Mutating a minibinder against a VapC family ribonuclease

The target is a VapC toxin family PIN domain ribonuclease from Burkholderiales.

Target sequence: MEPAVSLFLDACTLIYRFEGAAPFRTAAVDLLAQLTAPQASAELLVSRLSVLECRVKPLREGNAALLKRYDDFFAAVRIVELSAVVVDAATQLRARYGLKTPDALQAACAFAASERPVFVTADAGFTKVAGLDVRLISQV

Starting binder sequence: MSEEEFEKLVREAIRFLKRFWNELAERKKTDLKVVRIVRKKEGDDTNVYFEFASGHITRYSEREVIALYNLFKD

Modelled complex:
């Protein structure tokens, strides 16, 4: 089996892609298309936390179509669970880098899934995390 | 999902991704256009190989193809 690039998408990336107004949606699509462009196979990864965060608004608003879009996407990707190991790693990341708890959990999930995760986000605060290959959605 | 529904979705996803990447290659003026697609059962998995005019070959599982489709459609 040939190696794939591990693309870890945080919750803001998914929200920009599926719910974002232009120009935020366009920026997310452009970056994701570039990262999945045909010179490398890509495995898409999300945290279980993003499943929670993306589904709150469509559930609250009764937006069945959006909920179905998210659930179809989540059914087809690898979901990293918030295990004890992940929580312990997030604790260390929060202590070291001052990340807020949700961000620390996202970064910890990325490291749990890959030795060299490519981490897609709109939050530049992740760029200080050593070993995390951060790819920023363009700020418009 | 039934086996028939899954197979239909995979075929739809493959057609979409070929078009999507070819349109991207035209916009970016690259030779990363899809020229061949092969579906191959390899052990417990069925994989989809996209061969590009550049000579590069990428491999995705059918589940990964569906994930990319869901990420980019619309």
């Amino acid at each position: 089996m040939e190696p794939a690039v591990s693309l870890f998408l945080d919750a803001c990336t998914l929200i920009y892609r599926f719910e974002g107004a232009a120009p935020f949606r366009t920026a997310a699509v452009d970056l994701l298309a570039q990262l999945t462009a045909p010179q490398a196979s890509a495995e898409l990864l999300v945290s279980r936390l993003s499943v929670l965060e993306c589904r709150v608004k469509p559930l609250r608003e009764g937006n069945a179509a959006l909920l179905k879009r998210y659930d179809d996407f989540f059914a087809a990707v690898r979901i990293v669970e918030l295990s004890a190991v992940v929580v312990d790693a997030a604790t260390q990341l929060r202590a070291r880098y001052g990340l807020k708890t949700p961000d620390a959990l996202q970064a910890a999930c990325a490291f749990a899934a890959s030795e060299r995760p490519v981490f897609v986000t709109a939050d530049a605060g992740f760029t200080k995390v050593a070993g995390l290959d951060v790819r920023l959605i363009s700020q418009v | 999902m039934s086996e028939e529904e899954f197979e239909k979705l995979v075929r739809e996803a493959i057609r979409f991704l070929k078009r999507f990447w070819n349109e991207l290659a035209e916009r970016k003026k690259t030779d990363l256009k899809v020229v061949r697609i092969v579906r191959k059962k390899e052990g417990d998995d069925t994989n989809v190989y996209f061969e590009f005019a550049s000579g590069h070959i990428t491999r995705y599982s059918e589940r990964e193809v569906i994930a990319l489709y869901n990420l980019f459609k619309d």

All structures and binding effects here are computed predictions, and experiments might show something different.

1. What does L32D do in a loop of the starting binder? Prediction: Computed binding goes up. The binder's leucine rests against target P38 and Q39, whereas the aspartate forms a hydrogen bond with Q39. A polar side chain may suit this target loop because it can engage the glutamine's amide. This candidate becomes the template, the best design so far, on which further mutations are made.

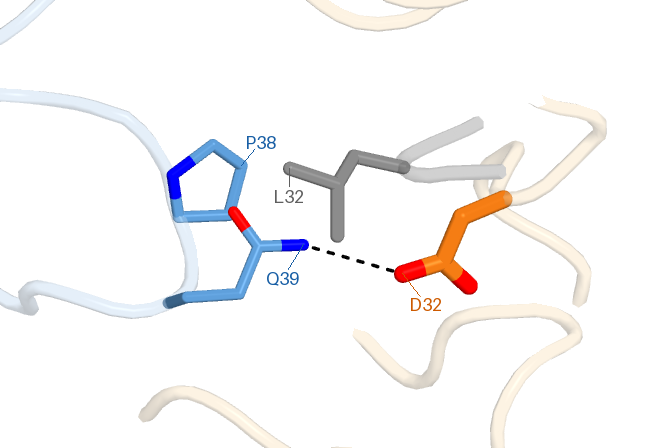
L32D beside target P38 and Q39, with the old side chain in gray, the new one in orange and target residues in blue. These views use one predicted model apiece and draw its polar contacts as dashes; the text counts only contacts that most of the models share.

2. How does N70Y, in the binder's second helix, compare with the template? Prediction: It is superior by the score. The asparagine touches target D72 and F73 and hydrogen-bonds to the D72 backbone. Tyrosine gives up that bond but keeps both neighbors, and its broad ring probably offers better nonpolar contact. Elsewhere, binder R63 gains a bond to the target A76 backbone and binder A67 meets target V77, while binder K73 loses its backbone bond to target R69. N70Y is carried forward.

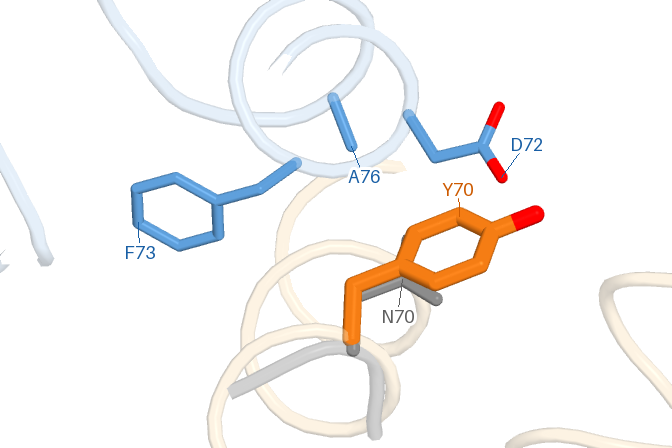
N70Y with target D72, F73 and A76.

3. What happens when the same position takes a negative charge, through Y70E? Prediction: Computed binding goes down. Glutamate still touches target D72 and F73, and it adds a salt bridge and a backbone hydrogen bond with target R69. However, it also brings its charge close to the acidic D72. That repulsion and the loss of the ring plausibly outweigh the new bonds. The template keeps Y70.

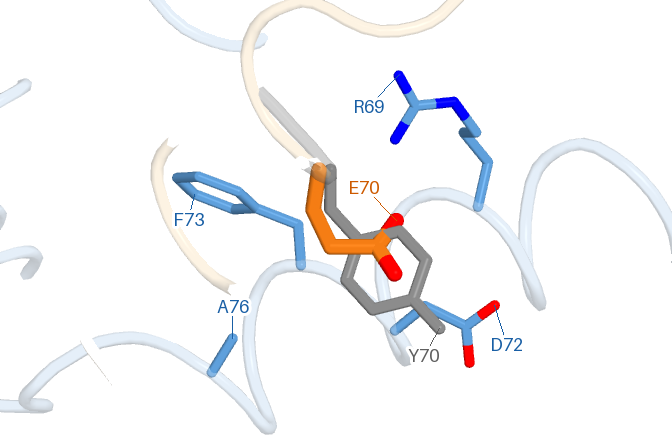
Y70E with target R69, D72, F73 and A76.

4. What is the effect of R63K, near the start of the binder's second helix? Prediction: The mutation is expected to be neutral. Arginine hydrogen-bonds to the target backbone at A75, A76 and V77, around the end of a helix, while lysine bonds only to A75. Exposed carbonyls at a helix end welcome positive groups, so either long, basic side chain may serve. The template is unchanged.

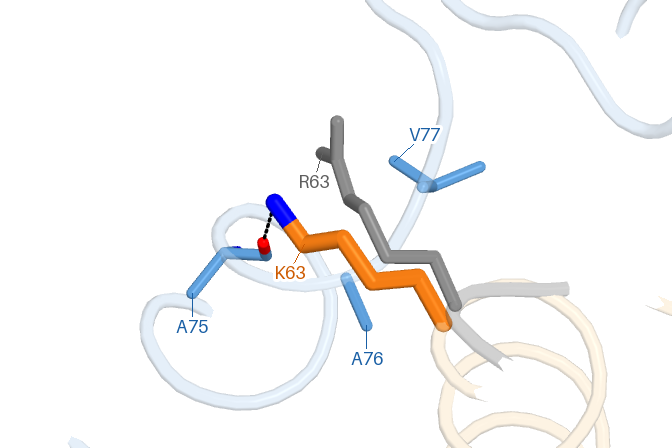
R63K with target A75, A76 and V77.

5. How does R63I fare at that same site? Prediction: This candidate is inferior by the score. Isoleucine lies against target A76, but its side chain cannot donate the hydrogen bonds that arginine makes. Binder R59 and Y60 gain bonds to the target backbone, while binder F52 and H56 lose contact with target P38 and Q39, respectively. A short, branched hydrocarbon seems a poorer match for this helix end, and R63 stays.

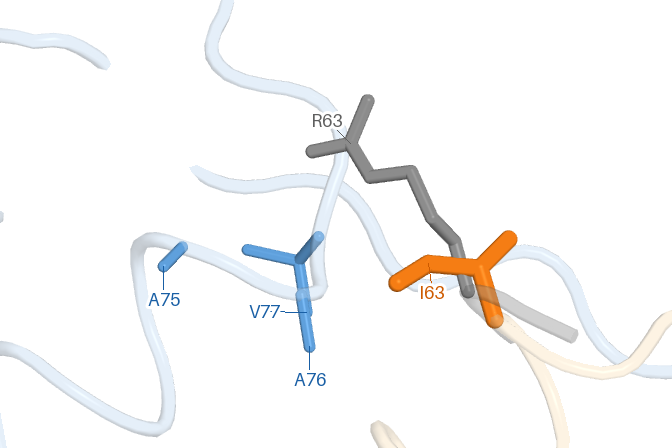
R63I beside target A75, A76 and V77.

6. What follows from A67Q, in the middle of the binder's second helix? Prediction: The mutation is modelled as deleterious. Alanine sits against target A76 and V77. Glutamine keeps these contacts and adds hydrogen bonds to the backbone of target L44 and A76, but binder R63 loses its bonds to A76 and V77. The larger side chain may compete with the arginine for this stretch of backbone, at a cost that new contacts from binder F20 and W21 do not repay. A67 is retained.

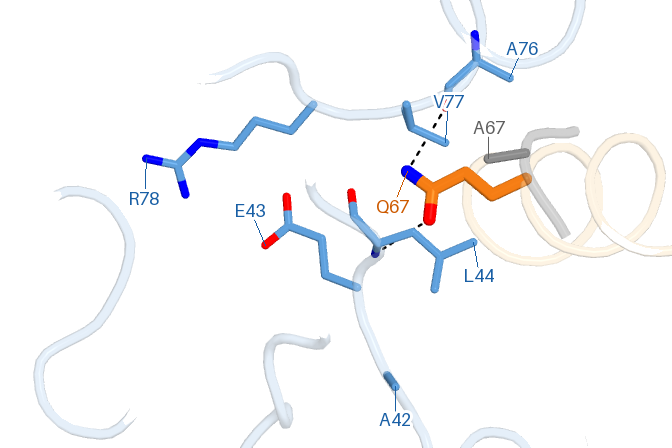
A67Q among target A42, E43, L44, A76, V77 and R78.

7. What do Y49A in the binder's second strand and R63K and L71K in its second helix do together? Prediction: Computed binding drops sharply. The candidate cannot be placed reliably on the target, so its contacts are unknown. In the template, Y49 touches target M1, R63 bonds to the target backbone, and L71 nestles among target L9, F18, L32, L44 and F73. Since R63K alone is neutral, a charge in that hydrophobic pocket is a likely cause, although Y49A may contribute. None of these mutations is kept.

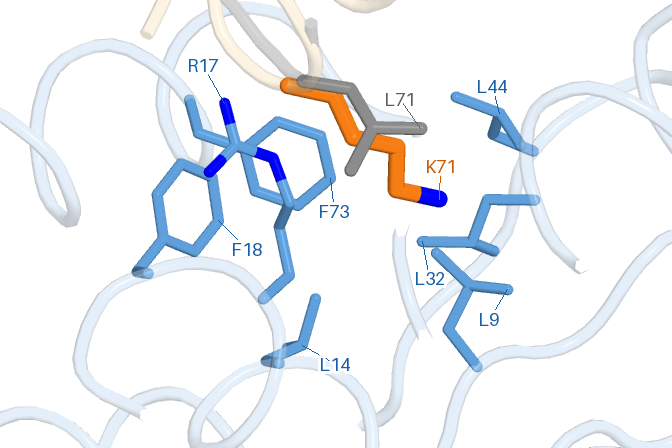
L71K, with the variant laid onto the earlier design's pose, among target L9, L14, R17, F18, L32, L44 and F73.

8. What does the binder mutation L71D do on its own? Prediction: It is expected to be strongly deleterious. Again, no trustworthy bound arrangement emerges. Leucine fills the target's hydrophobic pocket while its backbone hydrogen-bonds to target R17. Aspartate would fill less of that space and would have to shed water to bury its charge. This single change supports the view that L71 anchors the interface, and the template keeps it.

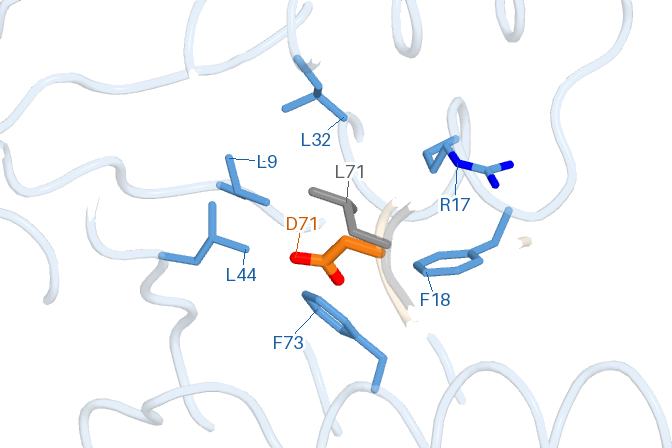
L71D, with the variant laid onto the earlier design's pose, among target L9, R17, F18, L32, L44 and F73.

9. How does the binder respond to H56M in its third strand, with R63W and F72D in its second helix? Prediction: Computed binding stays about the same. Methionine keeps histidine's contacts with target P38 and Q39 but loses the bond to the P38 backbone. Tryptophan leans on target A76 in place of arginine's hydrogen bonds. The new aspartate bonds to target T36, replacing phenylalanine's contacts with target L32, A33 and T36. Gains and losses may cancel, so no mutation can be called neutral individually. The template stands.

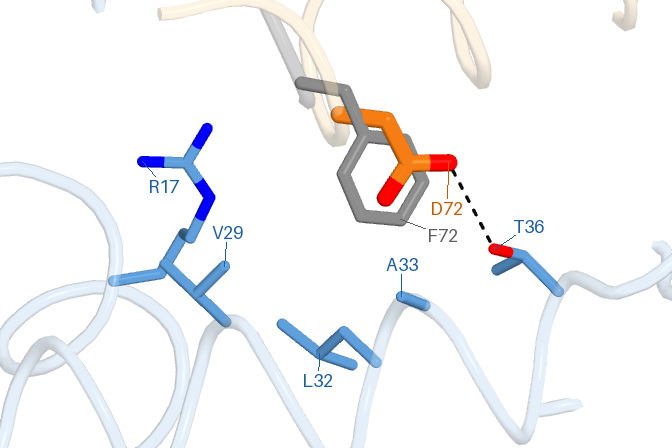
F72D with target R17, V29, L32, A33 and T36.

10. What comes of combining L24F in the binder's first helix, H56N in its third strand and E64D in its second helix? Prediction: The combination is expected to be beneficial. Leucine only grazes target A33, whereas phenylalanine spreads over target D30, A33 and Q34. Nearby, binder F20 reaches target V29 and binder W21 bonds to target T36. Asparagine still touches target P38 but loses histidine's hydrogen bond and its Q39 contact. Binder E64 lies close to the like-charged target E43, and the shorter aspartate may ease that repulsion. This candidate does not show which change matters, and all three enter the template.

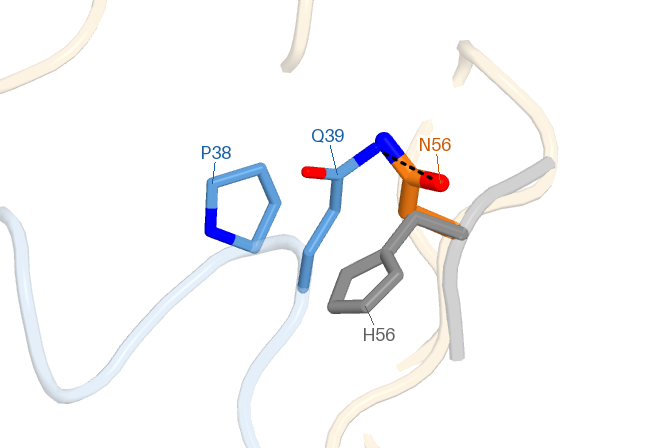
H56N, with the old binder laid onto the new pose, beside target P38 and Q39.

11. What does F72I do at the end of the binder's second helix? Prediction: Computed binding goes down. Both residues touch target L32 and bond through their backbone to target R17, but isoleucine does not reach target A33. Binder F24 also loses target D30, and binder R59 loses target M1. Reduced packing may explain the decline, although the neutral combination containing F72D suggests that a ring is not required in every setting. F72 remains.

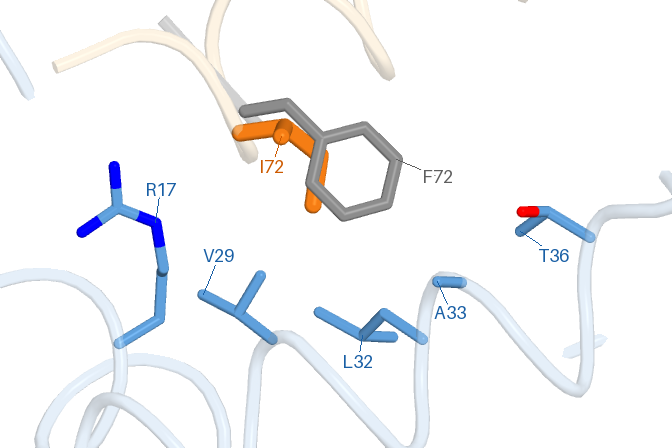
F72I beside target R17, V29, L32, A33 and T36.

12. How do D32T in the binder's loop, N56V in its third strand and Y70H in its second helix fare together? Prediction: By the score, the candidate is inferior. Threonine makes fuller contact with target P38 than the aspartate, which only brushes it in this template. Valine preserves the contact with P38, and histidine those with target D72 and F73. Binder K28 gains a salt bridge to target D30, and a bond from binder R63 shifts from target V77 to A75. These contacts do not explain the decline or single out a mutation. The template is kept.

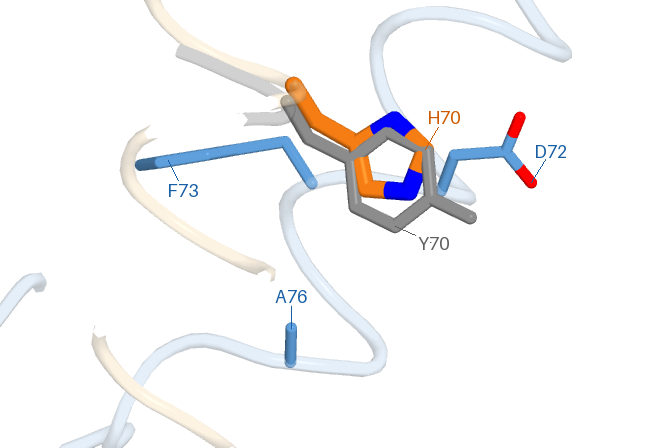
Y70H with target D72, F73 and A76.

13. What happens when F24L restores the original leucine in the binder's first helix? Prediction: Computed binding hardly changes. Leucine touches target A33 but not D30 or Q34, and binder W21 loses its hydrogen bond to target T36. The ring's wider contact therefore appears dispensable. This suggests that the gain in candidate 10 owes more to H56N, E64D or both. The template continues with F24.

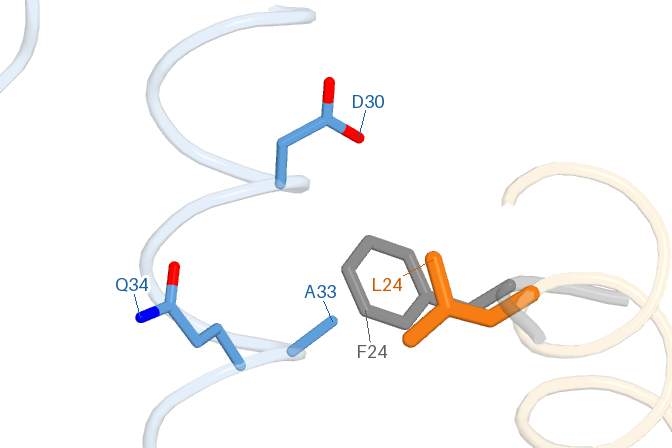
F24L with target D30, A33 and Q34.

14. How does Y70L, in the binder's second helix, compare? Prediction: It is about level with the template by the score. Leucine lies against target D72 and F73, as tyrosine does. Binder D64 gains a salt bridge with target R78, while binder R63 loses its bond to target V77 and binder I66 parts from target A76. With asparagine and glutamate both inferior to tyrosine, position 70 seems to favor nonpolar bulk, aromatic or otherwise. Y70 stays.

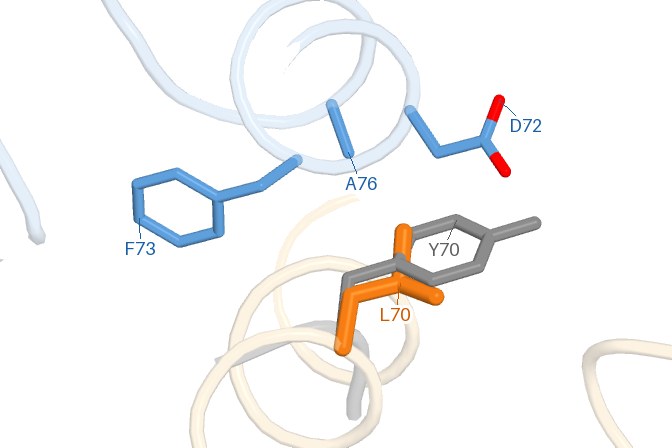
Y70L beside target D72, F73 and A76.

15. What is the effect of W21Y in the binder's first helix? Prediction: The mutation is modelled as neutral. Like tryptophan, tyrosine hydrogen-bonds to target T36 and touches target A37, though it packs less against T36. Binder K28 also gains a salt bridge with target D30. Either ring, each carrying a hydrogen-bond donor, apparently suits the site. W21 is retained.

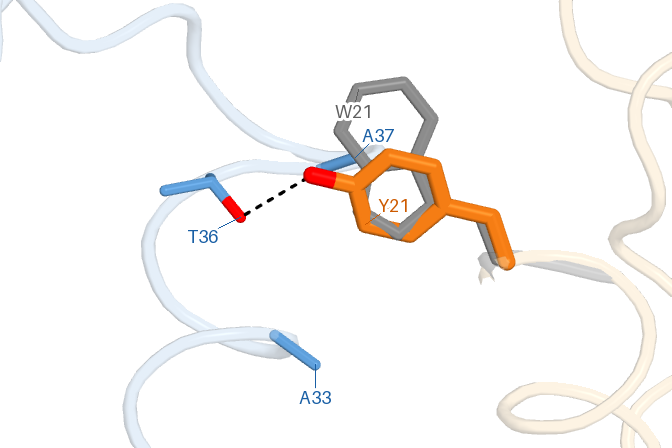
W21Y with target A33, T36 and A37.

16. What does E42S do in the binder's first strand? Prediction: Computed binding is essentially unchanged. Neither glutamate nor serine makes lasting contact with the target, which probably explains why removing the charge matters little. The mutation is not adopted.

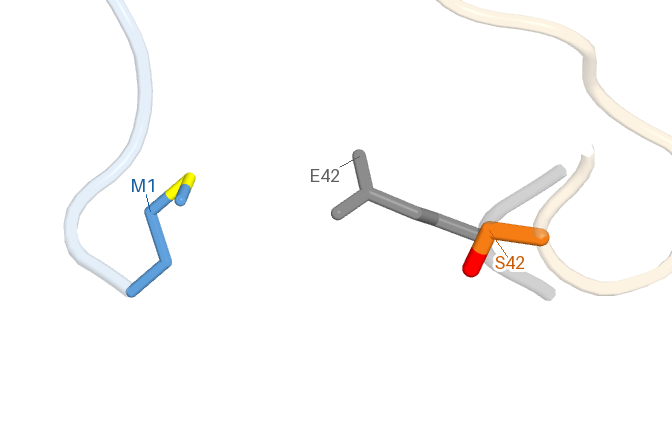
E42S with target M1.

The best design overall is candidate 10, which carries L24F, L32D, H56N, E64D and N70Y. It is far superior to the starting binder by the score, and its interface is predicted with confidence.

Final binder sequence: MSEEEFEKLVREAIRFLKRFWNEFAERKKTDDKVVRIVRKKEGDDTNVYFEFASGNITRYSERDVIALYYLFKD

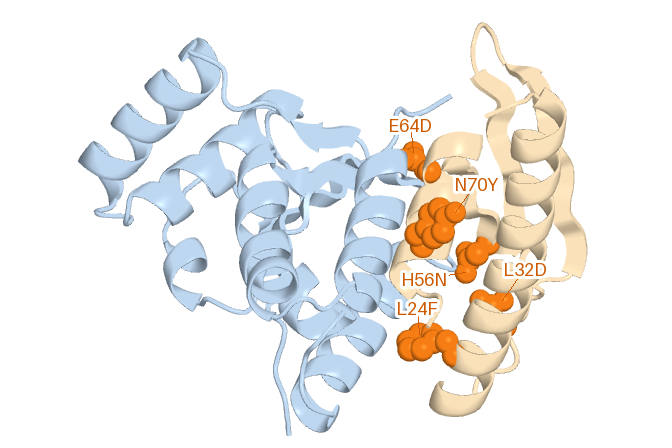
The whole final complex, with the target in pale blue, the binder in pale orange and side chains that differ from the start as orange spheres.

The predictions favor a binder whose second helix presents a nonpolar face to the target. Its apparent anchor is L71, in the pocket formed by target L9, F18, L32 and F73. Around it, they favor tyrosine or leucine at binder position 70, a small alanine at 67, and phenylalanine over isoleucine at 72. Arginine or lysine at 63 suits the target backbone around A75 to V77.

Along the target stretch from V29 to A42, the modelled binder has more freedom. Position 21 accepts tryptophan or tyrosine, and position 24 accepts phenylalanine or leucine. Aspartate is favored over leucine at binder position 32, while binder N56 and D64 are supported only as part of a combination.

Above all, the predictions argue against a charge at binder position 71. They also disfavor glutamate at 70 beside target D72, glutamine at 67 and isoleucine at 63. An added hydrogen bond or salt bridge need not raise computed binding when it costs nonpolar contact or displaces a neighbor's bonds.